# Fitting a minibinder to a histidine phosphatase

The surface covered by the binder is a stretch of acidic loop and neighbouring strands on a clade-1 histidine phosphatase superfamily protein from leotiomyceta. The binder has 65 residues and three helices. All structures and effects described here are computed predictions, not measurements.

Target sequence: MRGFLPAGLLAFASVAAASCGPTVYFIRHGEKPDDGGNGLNAVGLERAKCIREVFGKKSEYNIGHIMAQTPKSNGKRARPRDTVKPLAEDLGLEVDTDCDRDDPECVKKFIENYDGEGNILICWEHDTITDILETLGVEDAPHYPDDSFDLIWTVPSPWDQITDETSEHCPGLDD

Starting binder: QRPERLRQRQRQRYLAALPEIQRFLRQRRRQGQPVAGNPAGQRQLDKLFRKFGLSKRQQAEALAQ

The predicted pose of the binder on its target:
């Protein structure tokens, strides 16, 4: 037995490498018009402004990449991008829209291959967030409640568990 | 203890949902329109599940009551 290099130190190195990776934060897009029109309503536009403060440079989220589902050319499916675009501009980032709403494997592949600095913010249509979580390996993933717009689901590496659910706490909207 | 708070919140959502789901199912049966094999009834049940954010396991548990 080598007296000063126990096998346990090698095991720690393996475990540390397996647990390294960004935290992923999931949010729903902001509020939509009652009449079914495209884009955000007035409340949703206020939420997009709030998002700048919640996830901005002064926050502890350390956002280095922002992802939203692919908008269609007819203006549909753009609310997630529209919700996070002001934040992205503040951070000097572009909103990554490479993954289609209904393609959770695309999202998983990006997360697993992410080599940037900072964490990932994902803004999506709420019914499909559960599909992404299941694809990542979250067992028995909850549905994002229909009447909530403010929940932040925290999913750290290796992305098999939601470890926290908090509120954006947008003034006048979530208080 | 963030995971414990999340599990407790999810349990609270289940407990809040259960009486509404059971009332809906009873009303459908009383009216001769049970949800089994009834797409409109199933869509309404699915809306209740989504309203409360229930996981698939919780949905099954609510129906087993």
């Amino acid at each position: 037995m080598r007296g000063f290099l126990p096998a346990g130190l090698l095991a720690f190195a393996s475990v540390a490498a397996a647990s390294c990776g960004p935290t992923v934060y999931f949010i729903r897009h902001g509020e939509k018009p009652d009449d079914g029109g495209n884009g955000l309503n007035a409340v949703g536009l206020e939420r997009a402004k709030c998002i700048r403060e919640v996830f901005g440079k002064k926050s502890e989220y350390n956002i280095g990449h922002i992802m939203a589902q692919t908008p269609k050319s007819n203006g549909k499916r753009a609310r997630p991008r529209d919700t996070v675009k002001p934040l992205a501009e503040d951070l000097g980032l572009e909103v990554d829209t490479d993954c289609d709403r209904d393609d959770p494997e695309c999202v998983k592949k990006f997360i697993e291959n992410y080599d940037g600095e900072g964490n990932i913010l994902i803004c999506w249509e709420h019914d499909t967030i559960t599909d992404i979580l299941e694809t990542l390996g979250v067992e028995d993933a909850p549905h994002y409640p229909d009447d909530s717009f403010d929940l932040i689901w925290t999913v750290p590496s290796p992305w098999d568990q939601i470890t926290d659910e908090t509120s954006e706490h947008c003034p006048g909207l979530d208080d | 203890q963030r995971p414990e708070r999340l599990r407790q919140r999810q349990r609270q959502r289940y407990l809040a949902a259960l009486p509404e789901i059971q009332r809906f199912l009873r009303q459908r049966r009383r009216q001769g329109q049970p949800v089994a094999g009834n797409p409109a009834g199933q869509r309404q049940l699915d809306k209740l599940f989504r309203k409360f954010g229930l996981s698939k396991r919780q949905q099954a548990e609510a129906l087993a009551q």

Mutations always refer to the binder, and each variant is built on and compared with the best design so far.

## R13D/L54M/S55K/R57L

Problem: What does R13D/L54M/S55K/R57L do to the starting design?

Solution: Predicted binding is greatly reduced, with no reliable placement of the binder. Originally, binder R13 pairs with target E165, while binder S55 and R57 hold target D140. Reversing one charge and removing another plausibly costs both salt bridges.

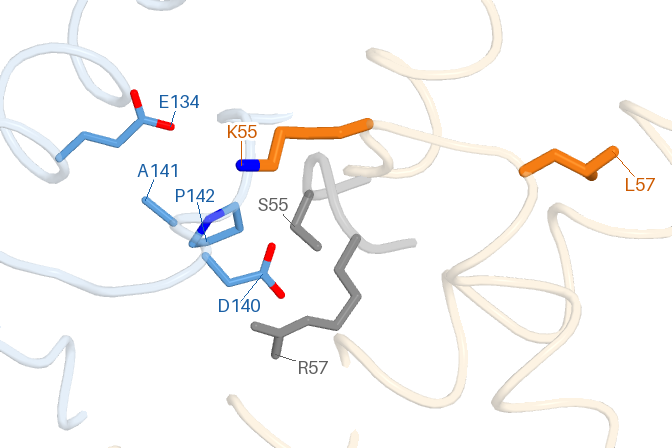
S55K/R57L overlaid on the earlier pose near target D140, with old side chains gray, new ones orange and target residues blue. The close-ups each come from a single predicted structure, whose polar contacts are dashed; the text counts only contacts that most of the models share.

## P3L/R9D/G53I/K56F

Problem: How does P3L/R9D/G53I/K56F fare?

Solution: It is predicted to be very harmful, leaving the pose uncertain. Binder R9 and K56 can no longer form their salt bridges to target E165 and E134. Isoleucine may also distort the binder loop, where G53 makes a backbone hydrogen bond with target H143.

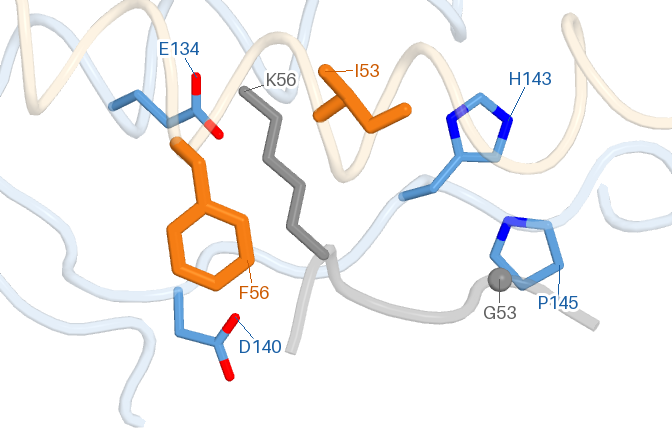
K56F/G53I overlaid on the earlier pose near target E134 and H143.

## R2P/S55T

Problem: What follows from R2P/S55T, in the first helix and the loop?

Solution: Predicted binding is improved, making this the best design so far. Binder T55 keeps serine's hydrogen bond to target D140 and adds packing against P142, plausibly through its extra methyl group. Binder P3 settles against target T163, and binder K56 gains a backbone hydrogen bond to D140. The gain comes despite losing binder R2's salt bridge to target D164 and binder G53's bond to H143.

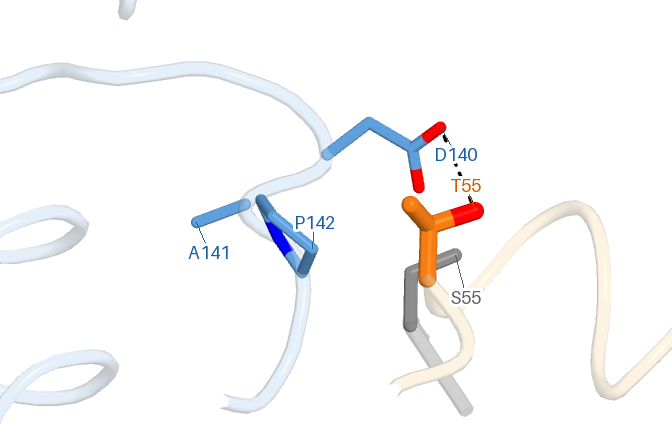
S55T beside target D140, A141 and P142.

## R13K/G53P/L54Y/K56I

Problem: With R2P/S55T carried forward, what does R13K/G53P/L54Y/K56I do?

Solution: The predicted effect is strongly negative, and no dependable pose emerges. Lysine keeps binder R13's charge but may not reproduce its fit against target P145 and E165. Proline restricts the binder loop, and isoleucine cannot pair with target E134, so several causes are possible.

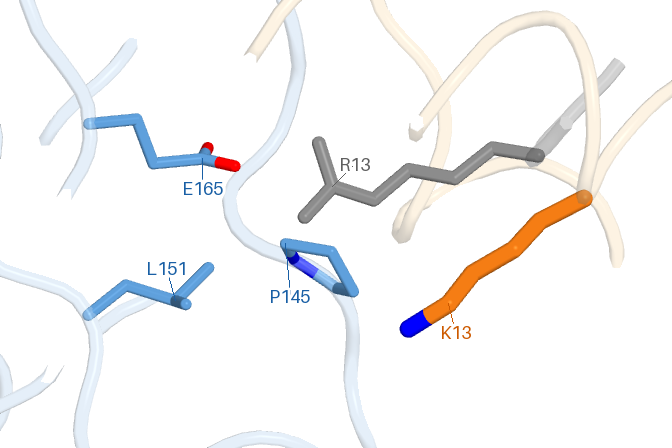
R13K overlaid on the earlier pose near target P145, L151 and E165.

## P3N/R57H

Problem: What happens with P3N/R57H, in the first and third helices?

Solution: Predicted binding is essentially unchanged, and the variant is set aside. Binder N3 only grazes target T163, where proline packed. Binder H57 loses arginine's packing and salt bridge with target D140 but retains the backbone hydrogen bond, suggesting that this salt bridge is dispensable.

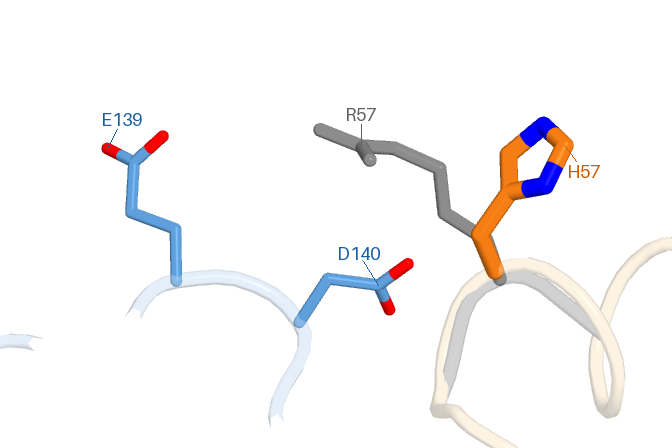
R57H beside target E139 and D140.

## L6H/R9M/R50K/T55S

Problem: Where does L6H/R9M/R50K/T55S leave the design?

Solution: The combination is predicted to be harmless but no better, so it is not kept. Binder L6 packs against target I162 and E165; histidine reaches P142, W153, I162 and D164 and hydrogen-bonds to E165. Binder K50 stays against target H143, with a backbone bond to D146. These contacts may offset losses elsewhere: the salt bridges of binder positions 9 and 56, and the packing of positions 3 and 55 against target T163 and P142.

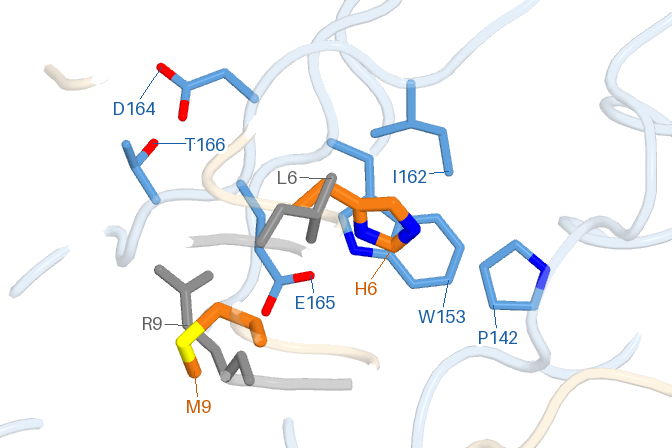
L6H/R9M near target W153, I162 and E165.

## Q1R/R13Y/K47F/T55Q

Problem: How does the complex respond to Q1R/R13Y/K47F/T55Q?

Solution: The mutations are predicted to destabilize it severely, and the binder cannot be placed with confidence. Binder Q1 and K47 have little contact to lose. Likelier causes are tyrosine removing the salt bridge to target E165 and glutamine fitting poorly against target D140 and P142.

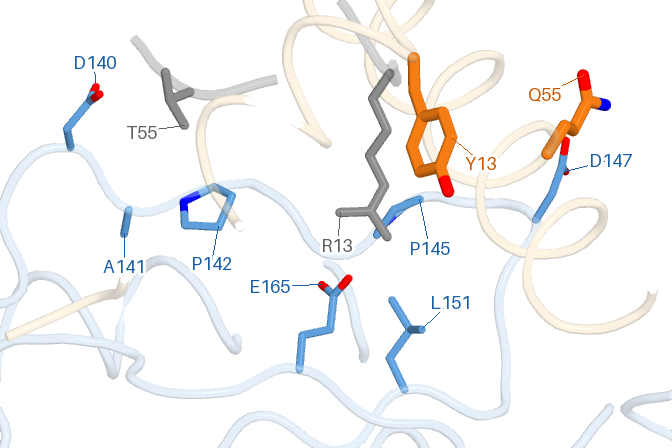
R13Y/T55Q overlaid on the earlier pose near target D140, P142, P145 and E165.

## R9E/L54F

Problem: What does R9E/L54F do, in the first helix and the loop?

Solution: Predicted binding falls sharply, with no trustworthy pose. Glutamate puts a negative charge where binder R9 pairs with target E165, which could cause repulsion. However, the loop mutation could also be responsible.

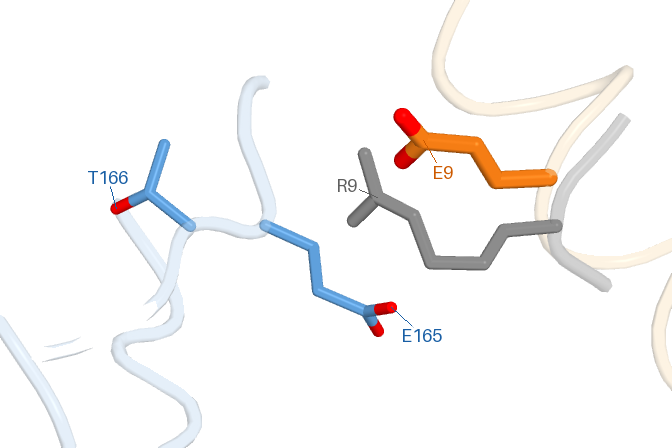
R9E near target E165 and T166.

## K47V/L54F

Problem: What if the same loop mutation appears in K47V/L54F?

Solution: The predicted effect is again strongly negative, and the pose is unresolved. Binder K47 merely brushes target D146, as binder L54 does P142 and H143, so contacts do not explain this. L54F, shared with the previous variant, may disturb the binder's own fold.

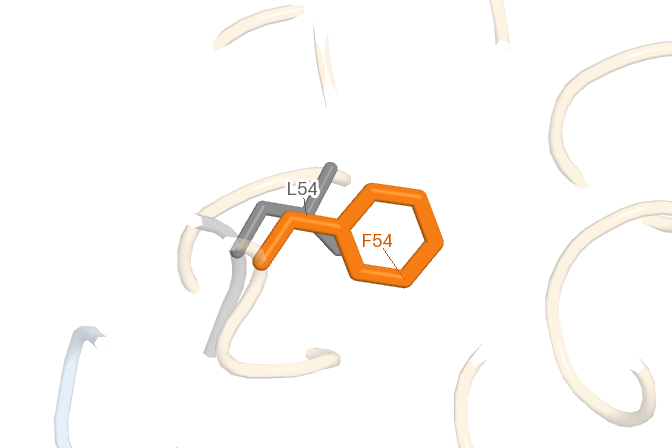
L54F, with no target residue close enough to draw.

## R5V/G53T

Problem: What comes of R5V/G53T?

Solution: The pair is predicted to be very harmful, giving no credible pose. Valine removes binder R5's salt bridge to target D164. Binder G53 lies close to target P142, H143 and P145, where branched threonine may lack room or strain the loop.

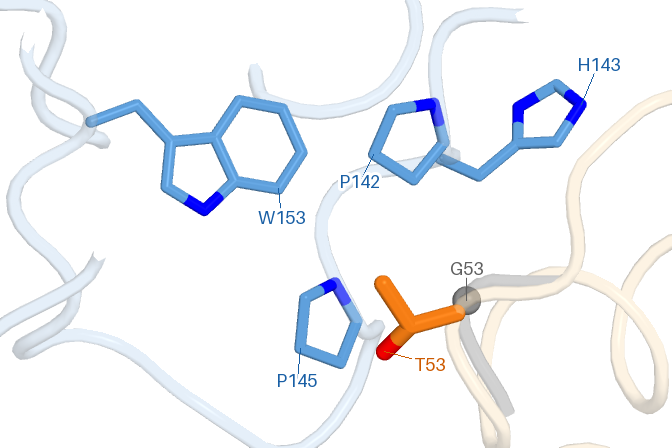
G53T near target P142, H143, P145 and W153.

## P2M/R5A

Problem: How does P2M/R5A compare, with both mutations in the first helix?

Solution: Predicted binding is about the same, and neither mutation is retained. Binder M2, like proline, only skims target Q161 and I162. Binder A5 gives up the salt bridge to target D164 at no apparent cost, making G53T the stronger suspect in the previous variant.

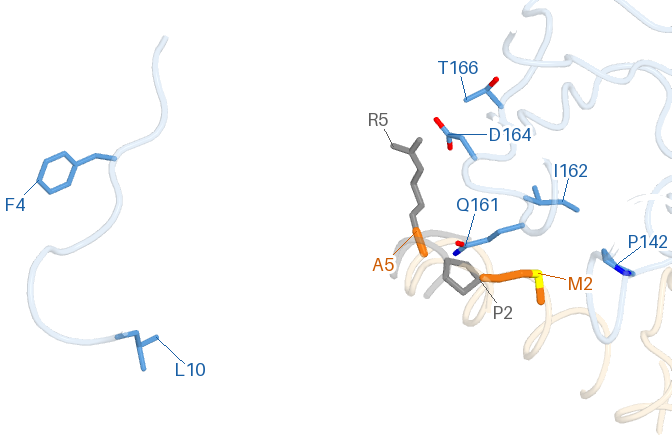
P2M/R5A near target Q161, I162 and D164.

## R50T/L54K

Problem: What is the effect of R50T/L54K, in the second helix and the loop?

Solution: Predicted binding is much reduced, and the binder's position becomes uncertain. Threonine may be too short to replace binder R50 against target H143. Lysine also replaces a leucine that hardly meets the target but may support the binder loop.

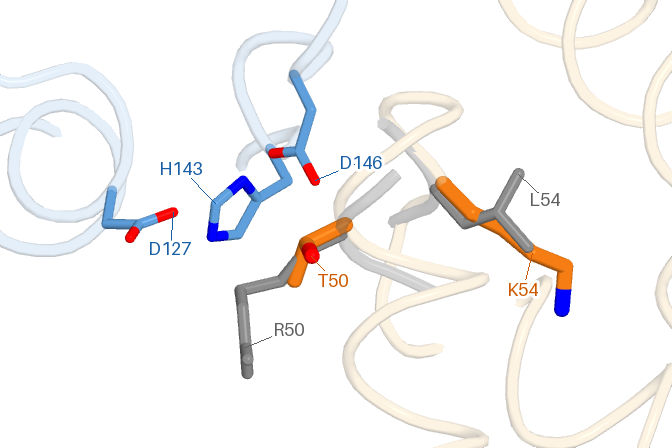
R50T/L54K near target D127, H143 and D146.

## G53H/T55K

Problem: What does G53H/T55K do, with both mutations in the loop?

Solution: It is predicted to destabilize the complex greatly, with no convincing pose. Histidine adds bulk near target H143, and lysine replaces the hydroxyl that bonds to target D140. Fit appears to matter more here than added positive charge.

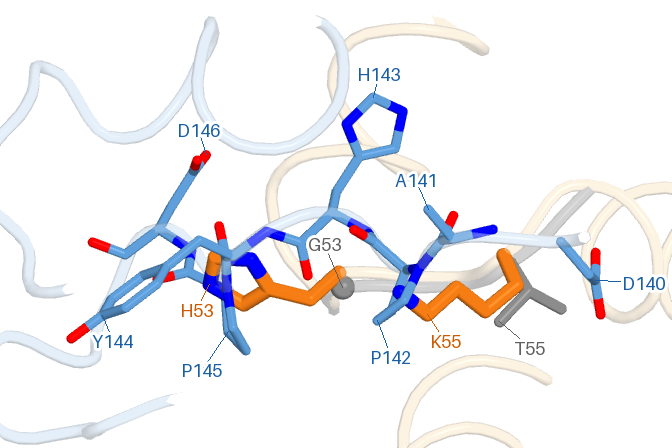
T55K/G53H overlaid on the earlier pose near target D140, P142 and H143.

## L6F/R9V/R30A/L63V

Problem: How does L6F/R9V/R30A/L63V fare?

Solution: The predicted effect is positive, and this becomes the best design so far. Binder F6 keeps leucine's contacts with target I162 and E165 and adds P142, T163 and D164. Binder R50 packs and pairs with target D146. Binder V9 and K56 lack the earlier salt bridges, while positions 30 and 63 make no lasting target contact. The broad aromatic ring is a plausible source of the gain, though no variant isolates it.

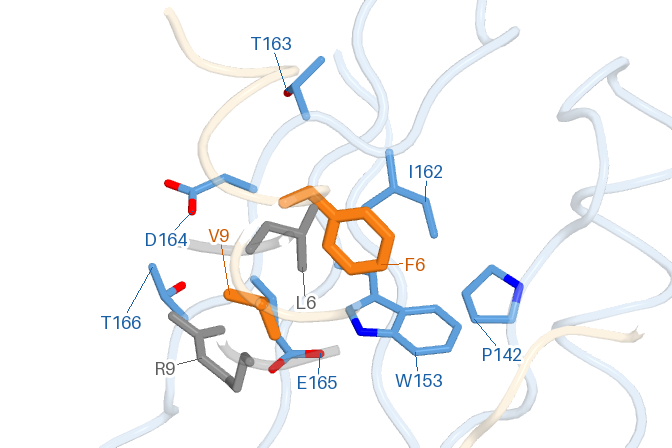
L6F/R9V near target P142, I162, T163, D164 and E165.

## P3K/R7E/R50Q/T55A

Problem: With those four mutations carried forward, what does P3K/R7E/R50Q/T55A do?

Solution: Predicted binding drops steeply, without a reliable pose. Glutamine cannot keep binder R50's salt bridges to target D127 and D146, and alanine lacks binder T55's hydroxyl for target D140. These losses seem likelier causes than the changes at binder positions 3 and 7, which have little or no target contact.

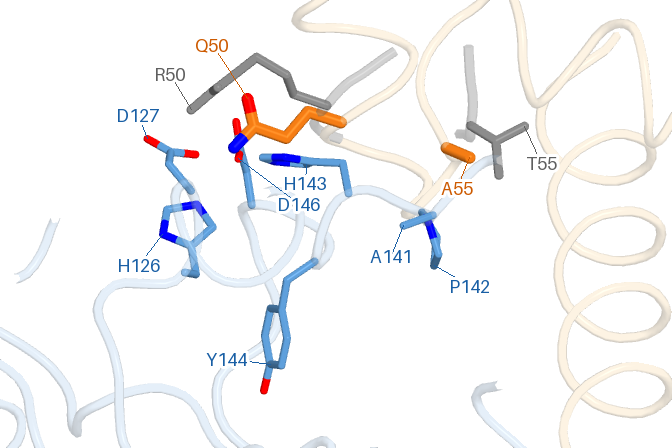
R50Q/T55A overlaid on the earlier pose near target D127, P142, H143 and D146.

## F6S/R57E

Problem: What happens with F6S/R57E?

Solution: The pair is predicted to be very harmful. Binder S6 hydrogen-bonds to the backbone of target I162 but loses the ring's packing against P142 and E165. Binder E57 keeps its backbone bond to target D140 while bringing a like charge beside it. Lost packing and repulsion may both contribute.

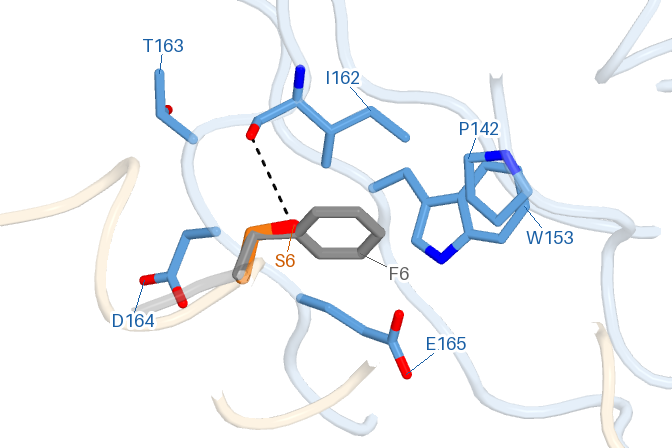
F6S near target P142, I162, T163, D164 and E165.

## What this target wants from a binder

The best design overall carries R2P/L6F/R9V/R30A/S55T/L63V. Its modelled interface is confident, and its predicted binding is far better than the starting design's.

Final binder: QPPERFRQVQRQRYLAALPEIQRFLRQRRAQGQPVAGNPAGQRQLDKLFRKFGLTKRQQAEAVAQ

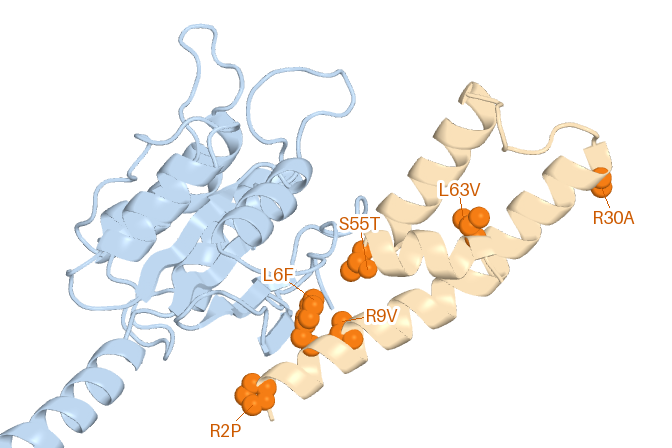
The final complex, with the target pale blue, the binder pale orange and side chains that differ from the start as orange spheres.

The predictions favor a broad ring, preferably phenylalanine, at binder position 6, against target P142 and I162 through E165. They favor arginine at 13 for target P145 and E165, and a long, positive side chain at 50 for target D127, H143 and D146. Position 55 suits a small hydroxyl-bearing residue, preferably threonine, beside target D140, which also takes backbone hydrogen bonds from binder positions 56 and 57.

Salt bridges from binder positions 2, 5, 9, 56 and 57 appear expendable. The predictions argue against acidic residues at 9, 13 or 57, long side chains at 55, and replacing binder G53 or L54, although every one of these changes was tested alongside other mutations.